# Mutations in an antibody Fv against ribosomal protein bS20

The target was small ribosomal subunit protein bS20 from Mesomycoplasma hyopneumoniae: MANIKSKIKSITKMQKARARNNAIKSRVKTAIKKAKIAISTDASNKSDLIAKAHSEISKAKSKGVFHKNKANRKISRLNLFANTYTTPAQ

The starting Fv, with heavy (H:) and light (L:) chains each numbered sequentially, was: VH: QITLKESGPTLVKPTQTLTLTCTFSGFSLNAFDIGLSWIRQPPGKALEWLASIVWFDPKENNPSLKSRLTVTKDTSKNQVVLTMTNMDPVDTATYYCARRRAPGGWRFVPDIWGQGTLVTVSS VL: DIQMTQSPSSLSTSVGDRVTITCRASQFIYYPLAWYQQKPGKAPKLLIYAASNLQSGVASRFSGSGSGTDFTFTISSLQPEDVATYFCQQLPRNPLTFGQGTKLEIK

In silico complex, binder last:
């Protein structure tokens, strides 16, 4: 009984950590998408949305959701997108 | 089939507020690669962009008009509403709403336009 | 603001002729522009996007080219139904701006 209850609590903790990490990843993905749309449409708030995306990426790195290499790559790719003003046509 | 239709008054007096509704079907403003623009054309003159709205609602207004313009959306009714204050005879124009689509997600272009509605501003 | 200047302002030519219309941007444009056709009393119709891409359902006699500040729109062989006003639009720089238009007629 005690060993089974301890295992159930451990599974619940892992499920909560996965849900938290997935929520962090989703916020990063949304922030990057919003920043890219703002750049592409020359929105007046594009600098704010770029900064928000950088912040969400850095938070995900700080919380261990992203390795530093992944976080740096996401920031670099977004900055390159902002600097070129060009988007490939499909 | 994608359609857009502008509706509202065709005659307003100077200083009044214009309210136009764009009713659309065949697409959703919740898609990240879809937006909507208001554009007007004074008789015999070039088209002038008024405002745009996209999925997450950063509204962009023409800076020369920005204090006069409000754009709101009602996704449950498939409508976007333009409100323009302090109308003047120089605002007489055909007003269009147009879908902006971004092929590949990043280059928004007005690809499908409504018929337009002529709004005359006179005493 | 980016001003779009079209040339010519009007053009009268014969069925079967090649038609060329130009737009010049007042500043260098990284993003290409769009070309529209507008018949009297009708809404604009998108023909060309991203300077050179033909919109779906548009006849292949229409084409566009150019980059930077100078852009060209071409009708390879004018048809009677092509009588309209044609204009360009720069994208994506806000405020979005349009050329003043080129009125195309048949002699």
């Amino acid at each position: 009984m005690a060993n089974i209850k301890s295992k159930i609590k451990s599974i619940t903790k892992m499920q909560k950590a996965r849900a938290r990490n997935n929520a962090i990843k989703s916020r990063v993905k949304t922030a990057i998408k919003k920043a890219k749309i703002a750049i592409s449409t020359d929105a007046s708030n594009k600098s704010d949305l770029i900064a928000k995306a950088h912040s969400e990426i850095s938070k995900a790195k700080s919380k261990g959701v992203f390795h530093k290499n992944k976080a740096n790559r996401k920031i670099s790719r977004l900055n390159l997108f902002a600097n070129t003003y060009t988007t490939p046509a499909q | 089939q994608i359609t857009l239709k502008e509706s509202g008054p065709t005659l307003v007096k100077p200083t009044q507020t214009l309210t136009l509704t764009c009713t659309f079907s065949g697409f959703s403003l919740n898609a990240f690669d879809i937006g909507l623009s208001w554009i007007r054309q004074p008789p015999g003159k070039a088209l002038e962009w008024l405002a745009s709205i996209v999925w997450f609602d950063p509204k962009e207004n023409n800076p020369s008009l920005k204090s006069r313009l409000t754009v709101t959306k009602d996704t449950s009714k498939n409508q976007v509403v333009l409100t323009m204050t302090n109308m003047d005879p120089v605002d007489t124009a055909t007003y269009y709403c147009a879908r902006r689509r971004a092929p590949g997600g990043w280059r928004f272009v007005p690809d499908i336009w409504g018929q337009g509605t002529l709004v005359t501003v006179s005493s | 603001d980016i001003q779009m200047t079209q040339s010519p302002s009007s053009l009268s030519t014969s069925v079967g002729d090649r038609v060329t219309i130009t737009c010049r941007a007042s500043q260098f444009i990284y993003y290409p522009l769009a070309w529209y056709q507008q018949k009297p009393g009708k809404a604009p119709k998108l023909l060309i996007y991203a300077a050179s891409n033909l919109q779906s359902g548009v006849a292949s006699r229409f084409s566009g080219s150019g980059s930077g500040t100078d852009f060209t729109f071409t009708i390879s062989s004018l048809q009677p139904e092509d009588v309209a006003t044609y204009f360009c639009q720069q994208l994506p720089r806000n405020p979005l701006t349009f050329g003043q238009g080129t009125k195309l007629e048949i002699k």

All structures and binding effects were computed, and would need experiments to confirm them.

## Trial 1: W to Y at H:55, F to N at H:56, Y to F at L:31

These mutations were expected to lower affinity. Originally, H:W55 and H:F56 both covered target K34 and I37, while L:Y31 met target Y85. The variant could not be placed reliably, so lost nonpolar packing was only a possible explanation.

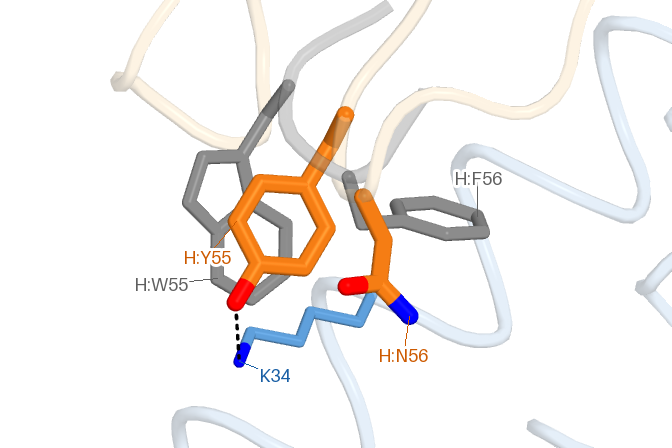
H:Y55 and H:N56 (orange) replacing the overlaid old side chains (gray), near target K34 (blue). Dashes in these pictures mark polar contacts in a single prediction; the discussion ignores those that don't recur across predictions.

## Trial 2: F to E at H:56

With F to E at position H:56, predicted affinity fell. The ring had rested against target K34, I37 and L49. No dependable pose emerged, but a carboxylate plausibly suited that largely nonpolar patch poorly.

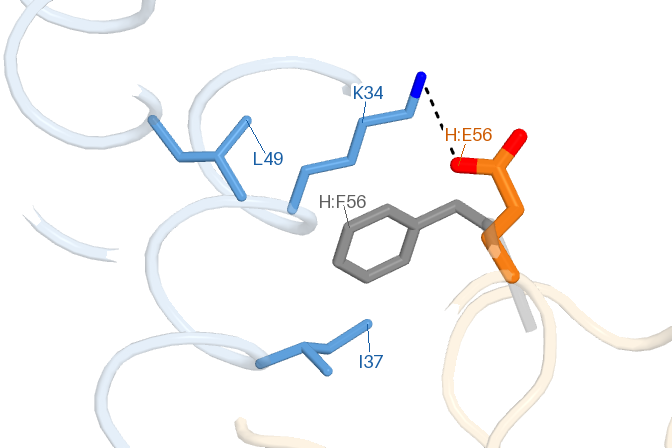
F to E at position H:56, with target K34, I37 and L49.

## Trial 3: V to Y at H:54

For V to Y at position H:54, computed affinity dropped below that of the parent sequence, still the starting design. Valine had touched target I37. Tyrosine's placement was uncertain, so contacts could not explain the loss.

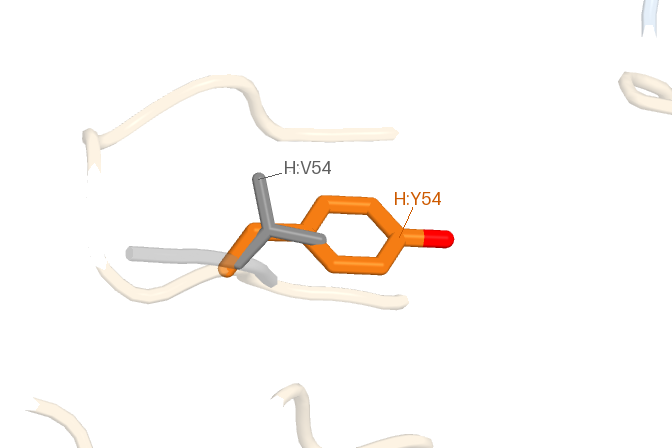
V to Y at position H:54, with the old binder overlaid and no target residue nearby.

## Trial 4: F to D at H:32, P to L at H:58, P to F at L:32

These mutations produced slightly tighter predicted binding and were carried forward. H:D32 preserved the contact with target K33 and added a salt bridge. H:L58 reached target A38 and A43, where proline had only grazed N45, and L:F32 gained packing against target T84 and Y85. Any of the three could have helped.

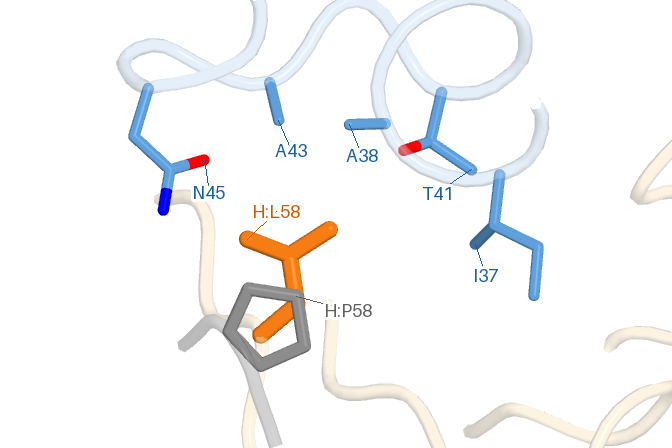
P to L at position H:58, with target I37, A38, T41, A43 and N45.

## Trial 5: W to E at H:55, W to S at H:106, N to Y at L:94

Mutated this way, the binder was predicted to bind far less strongly. Both tryptophans had covered the target helix around I37, and L:N94 had hydrogen-bonded to the backbone of target T41 and D42. Without a trustworthy pose, the cause remained unclear.

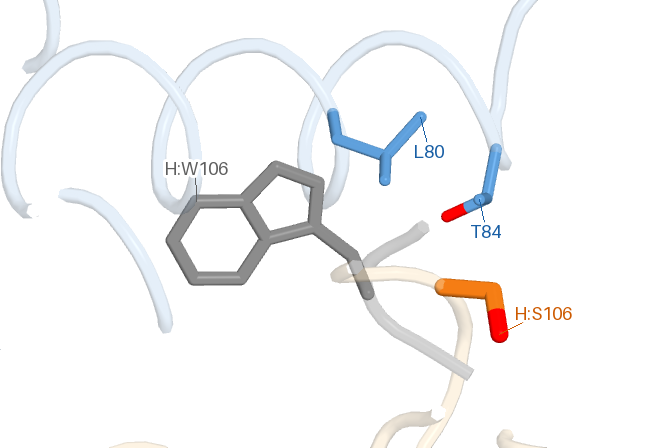
W to S at position H:106, old binder overlaid, with target L80 and T84.

## Trial 6: W to Y at H:106, Y to R at L:30, N to Y at L:94

Carrying these mutations, the binder was expected to attach far less firmly. H:W106 had lain against target residues including I37 and F81, and L:Y30 against T84; the new contacts were unresolved. Losing the L:N94 amide again made it a suspect, though it was not changed alone.

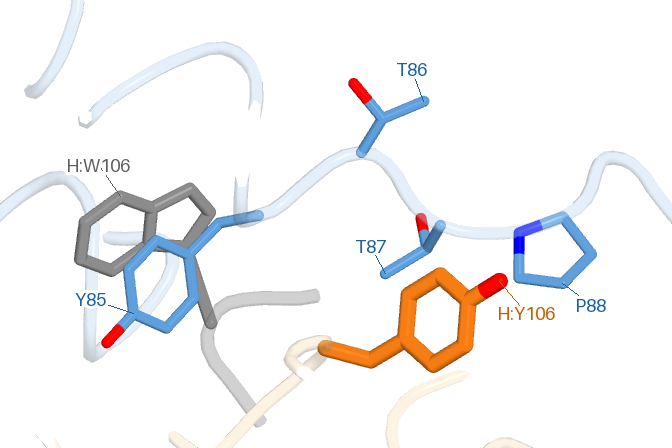
W to Y at position H:106, old binder overlaid, with target Y85 through P88.

## Trial 7: L to I at H:58, E to S at H:60, W to I at H:106

This combination was expected to lower affinity. H:I58 shifted toward target K34 and I37, while H:I106 kept target F81 but lost I37. H:S60 lacked glutamate's hydrogen bonds to target S44, perhaps because it was too short to reach.

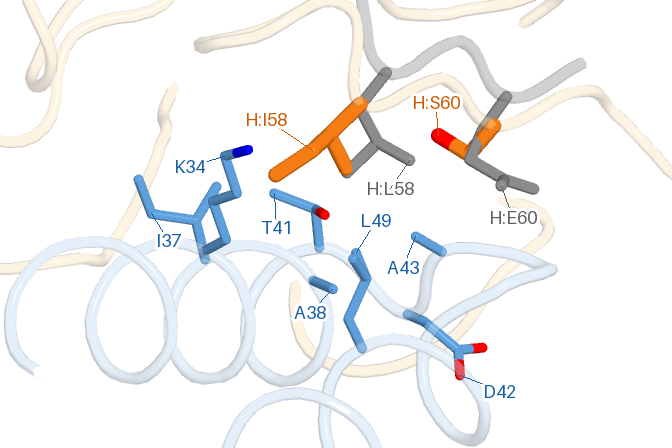
L to I at position H:58 and E to S at position H:60, with target residues including I37, T41 and A43.

## Trial 8: V to M at H:54

With V to M at position H:54, predicted affinity rose slightly, and methionine entered the parent sequence. Both residues touched target I37. The longer, flexible chain may have fitted better, although the contacts did not show why.

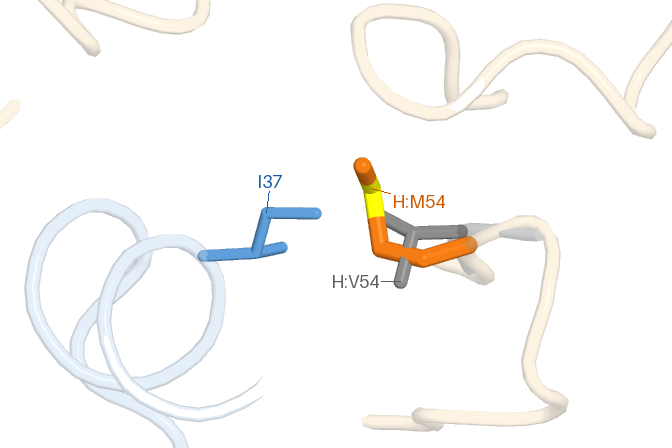
V to M at position H:54, beside target I37.

## Trial 9: W to L at H:55, W to S at H:106

For this variant, computed affinity rose, and both mutations stayed. H:L55 kept target I37 but released K34. H:S106 shed tryptophan's packing, retaining a backbone hydrogen bond to target Y85. The H:D32 salt bridge disappeared, while H:F56 gained target T30 and K33.

Smaller residues may have let the loops settle differently. Serine had also appeared in trial 5, suggesting that its companions or surroundings caused that loss.

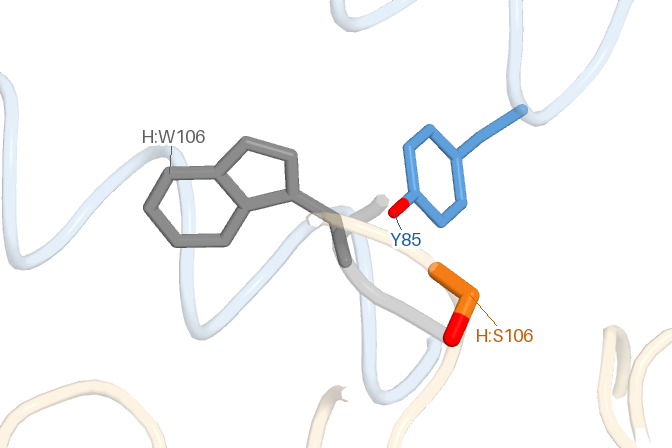
W to S at position H:106, old binder overlaid, with target Y85.

## Trial 10: M to Y at H:54

M to Y at position H:54 produced tighter modelled binding than the parent sequence and was kept. Tyrosine met target I37 and T41, just as methionine had, so contacts alone did not explain the gain. The same residue had fared worse in trial 3; intervening mutations, perhaps removal of neighbouring H:W55, may have made room for it.

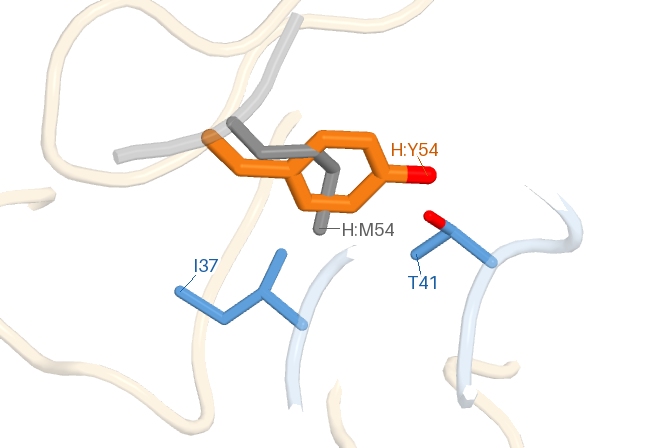
M to Y at position H:54, with target I37 and T41.

## Trial 11: F to Y at H:56, L to D at H:58, N to Y at L:94

So altered, the binder was predicted to bind much less strongly. H:F56 and H:L58 had both covered target K34 and I37. No reliable pose was found, but added polarity there, or losing the L:N94 hydrogen bonds, could have been responsible.

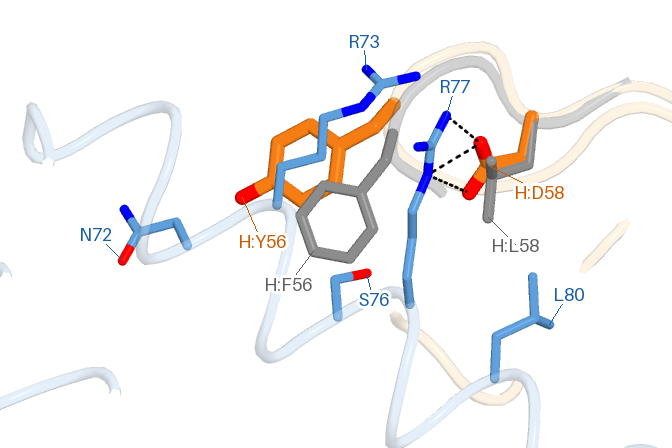
F to Y at position H:56 and L to D at position H:58, old binder overlaid, with target N72, R73, S76, R77 and L80.

## Trial 12: S to I at H:106, F to D at L:28, Y to R at L:30

Carrying these mutations, the binder was expected to attach about as firmly, and the parent sequence stood. H:I106 added packing against target Y85, L:D28 moved from target P88 to A89, and L:R30 traded packing for a hydrogen bond to the target T84 backbone. H:F56 lost target I37, so gains and losses may have cancelled.

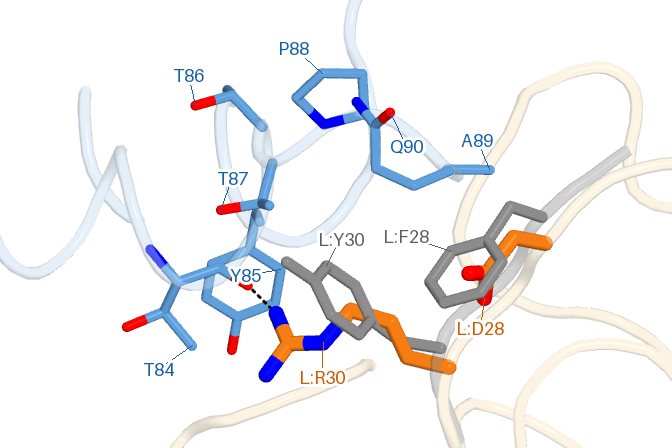
F to D at position L:28 and Y to R at position L:30, with target T84 through Q90.

## Trial 13: S to G at H:106, F to D at L:28, Y to R at L:30

These mutations were expected to raise affinity slightly and were retained. The backbone hydrogen bond from H:106 switched from target Y85 to S40. L:D28 and L:R30 stayed against target P88, and arginine also bonded to the backbone of target T84 and T86. Only glycine distinguished this variant from trial 12, suggesting that its size or flexibility helped here.

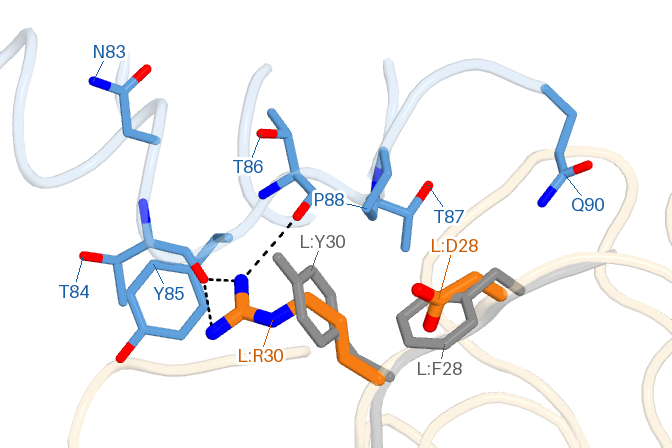
F to D at position L:28 and Y to R at position L:30, with target residues including T84, T86 and P88.

## Trial 14: L to Q at H:58, F to N at H:108, R to L at L:30

With these mutations introduced, predicted affinity fell. H:Q58 added a hydrogen bond to target K34, and H:N108 exchanged packing against target S40 and T41 for hydrogen bonds to S40. However, L:L30 lacked arginine's bonds to the target backbone, and H:E60 lost its bonds to target S44. The new polar contacts apparently did not compensate.

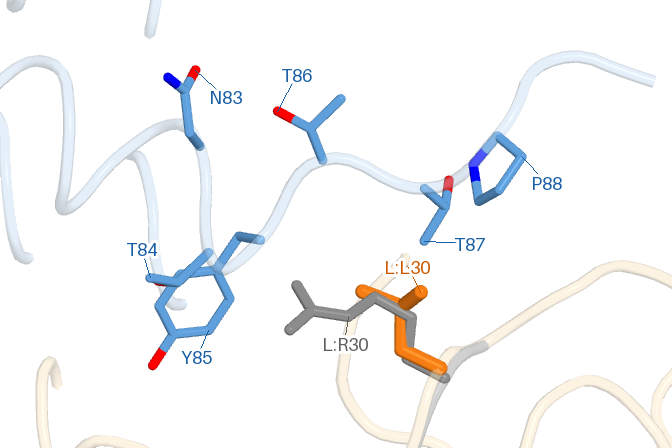
R to L at position L:30, with target N83 through P88.

## What the predictions favored

The best design came from trial 13, with predicted binding far better than at the start: VH: QITLKESGPTLVKPTQTLTLTCTFSGFSLNADDIGLSWIRQPPGKALEWLASIYLFDLKENNPSLKSRLTVTKDTSKNQVVLTMTNMDPVDTATYYCARRRAPGGGRFVPDIWGQGTLVTVSS VL: DIQMTQSPSSLSTSVGDRVTITCRASQDIRYFLAWYQQKPGKAPKLLIYAASNLQSGVASRFSGSGSGTDFTFTISSLQPEDVATYFCQQLPRNPLTFGQGTKLEIK

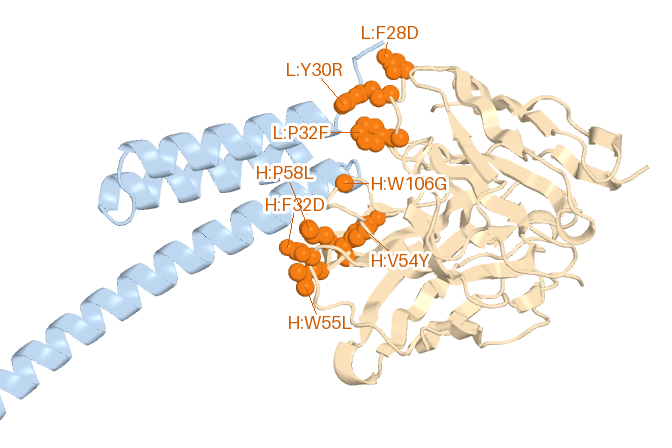
The final complex, with the target pale blue, the binder pale orange and mutated side chains as orange spheres.

Along the target helix from T30 to T41, the predictions favored aromatic or nonpolar packing from H:Y54, H:F56, H:L58 and H:F108, with H:D32 beside target K33. Bulk depended on context: H:Y54 helped in a design with smaller residues at H:55 and H:106.

Elsewhere, they favored hydrogen-bonding side chains: L:N94 at target T41 and D42, H:E60 at target S44, and H:R107 and L:R30 along the target backbone near S40 and T84 to T86.

They argued against glutamate at H:56 and, less directly, against shortening H:E60 or placing tyrosine at L:94. That tyrosine was never tried alone, but accompanied every large predicted loss.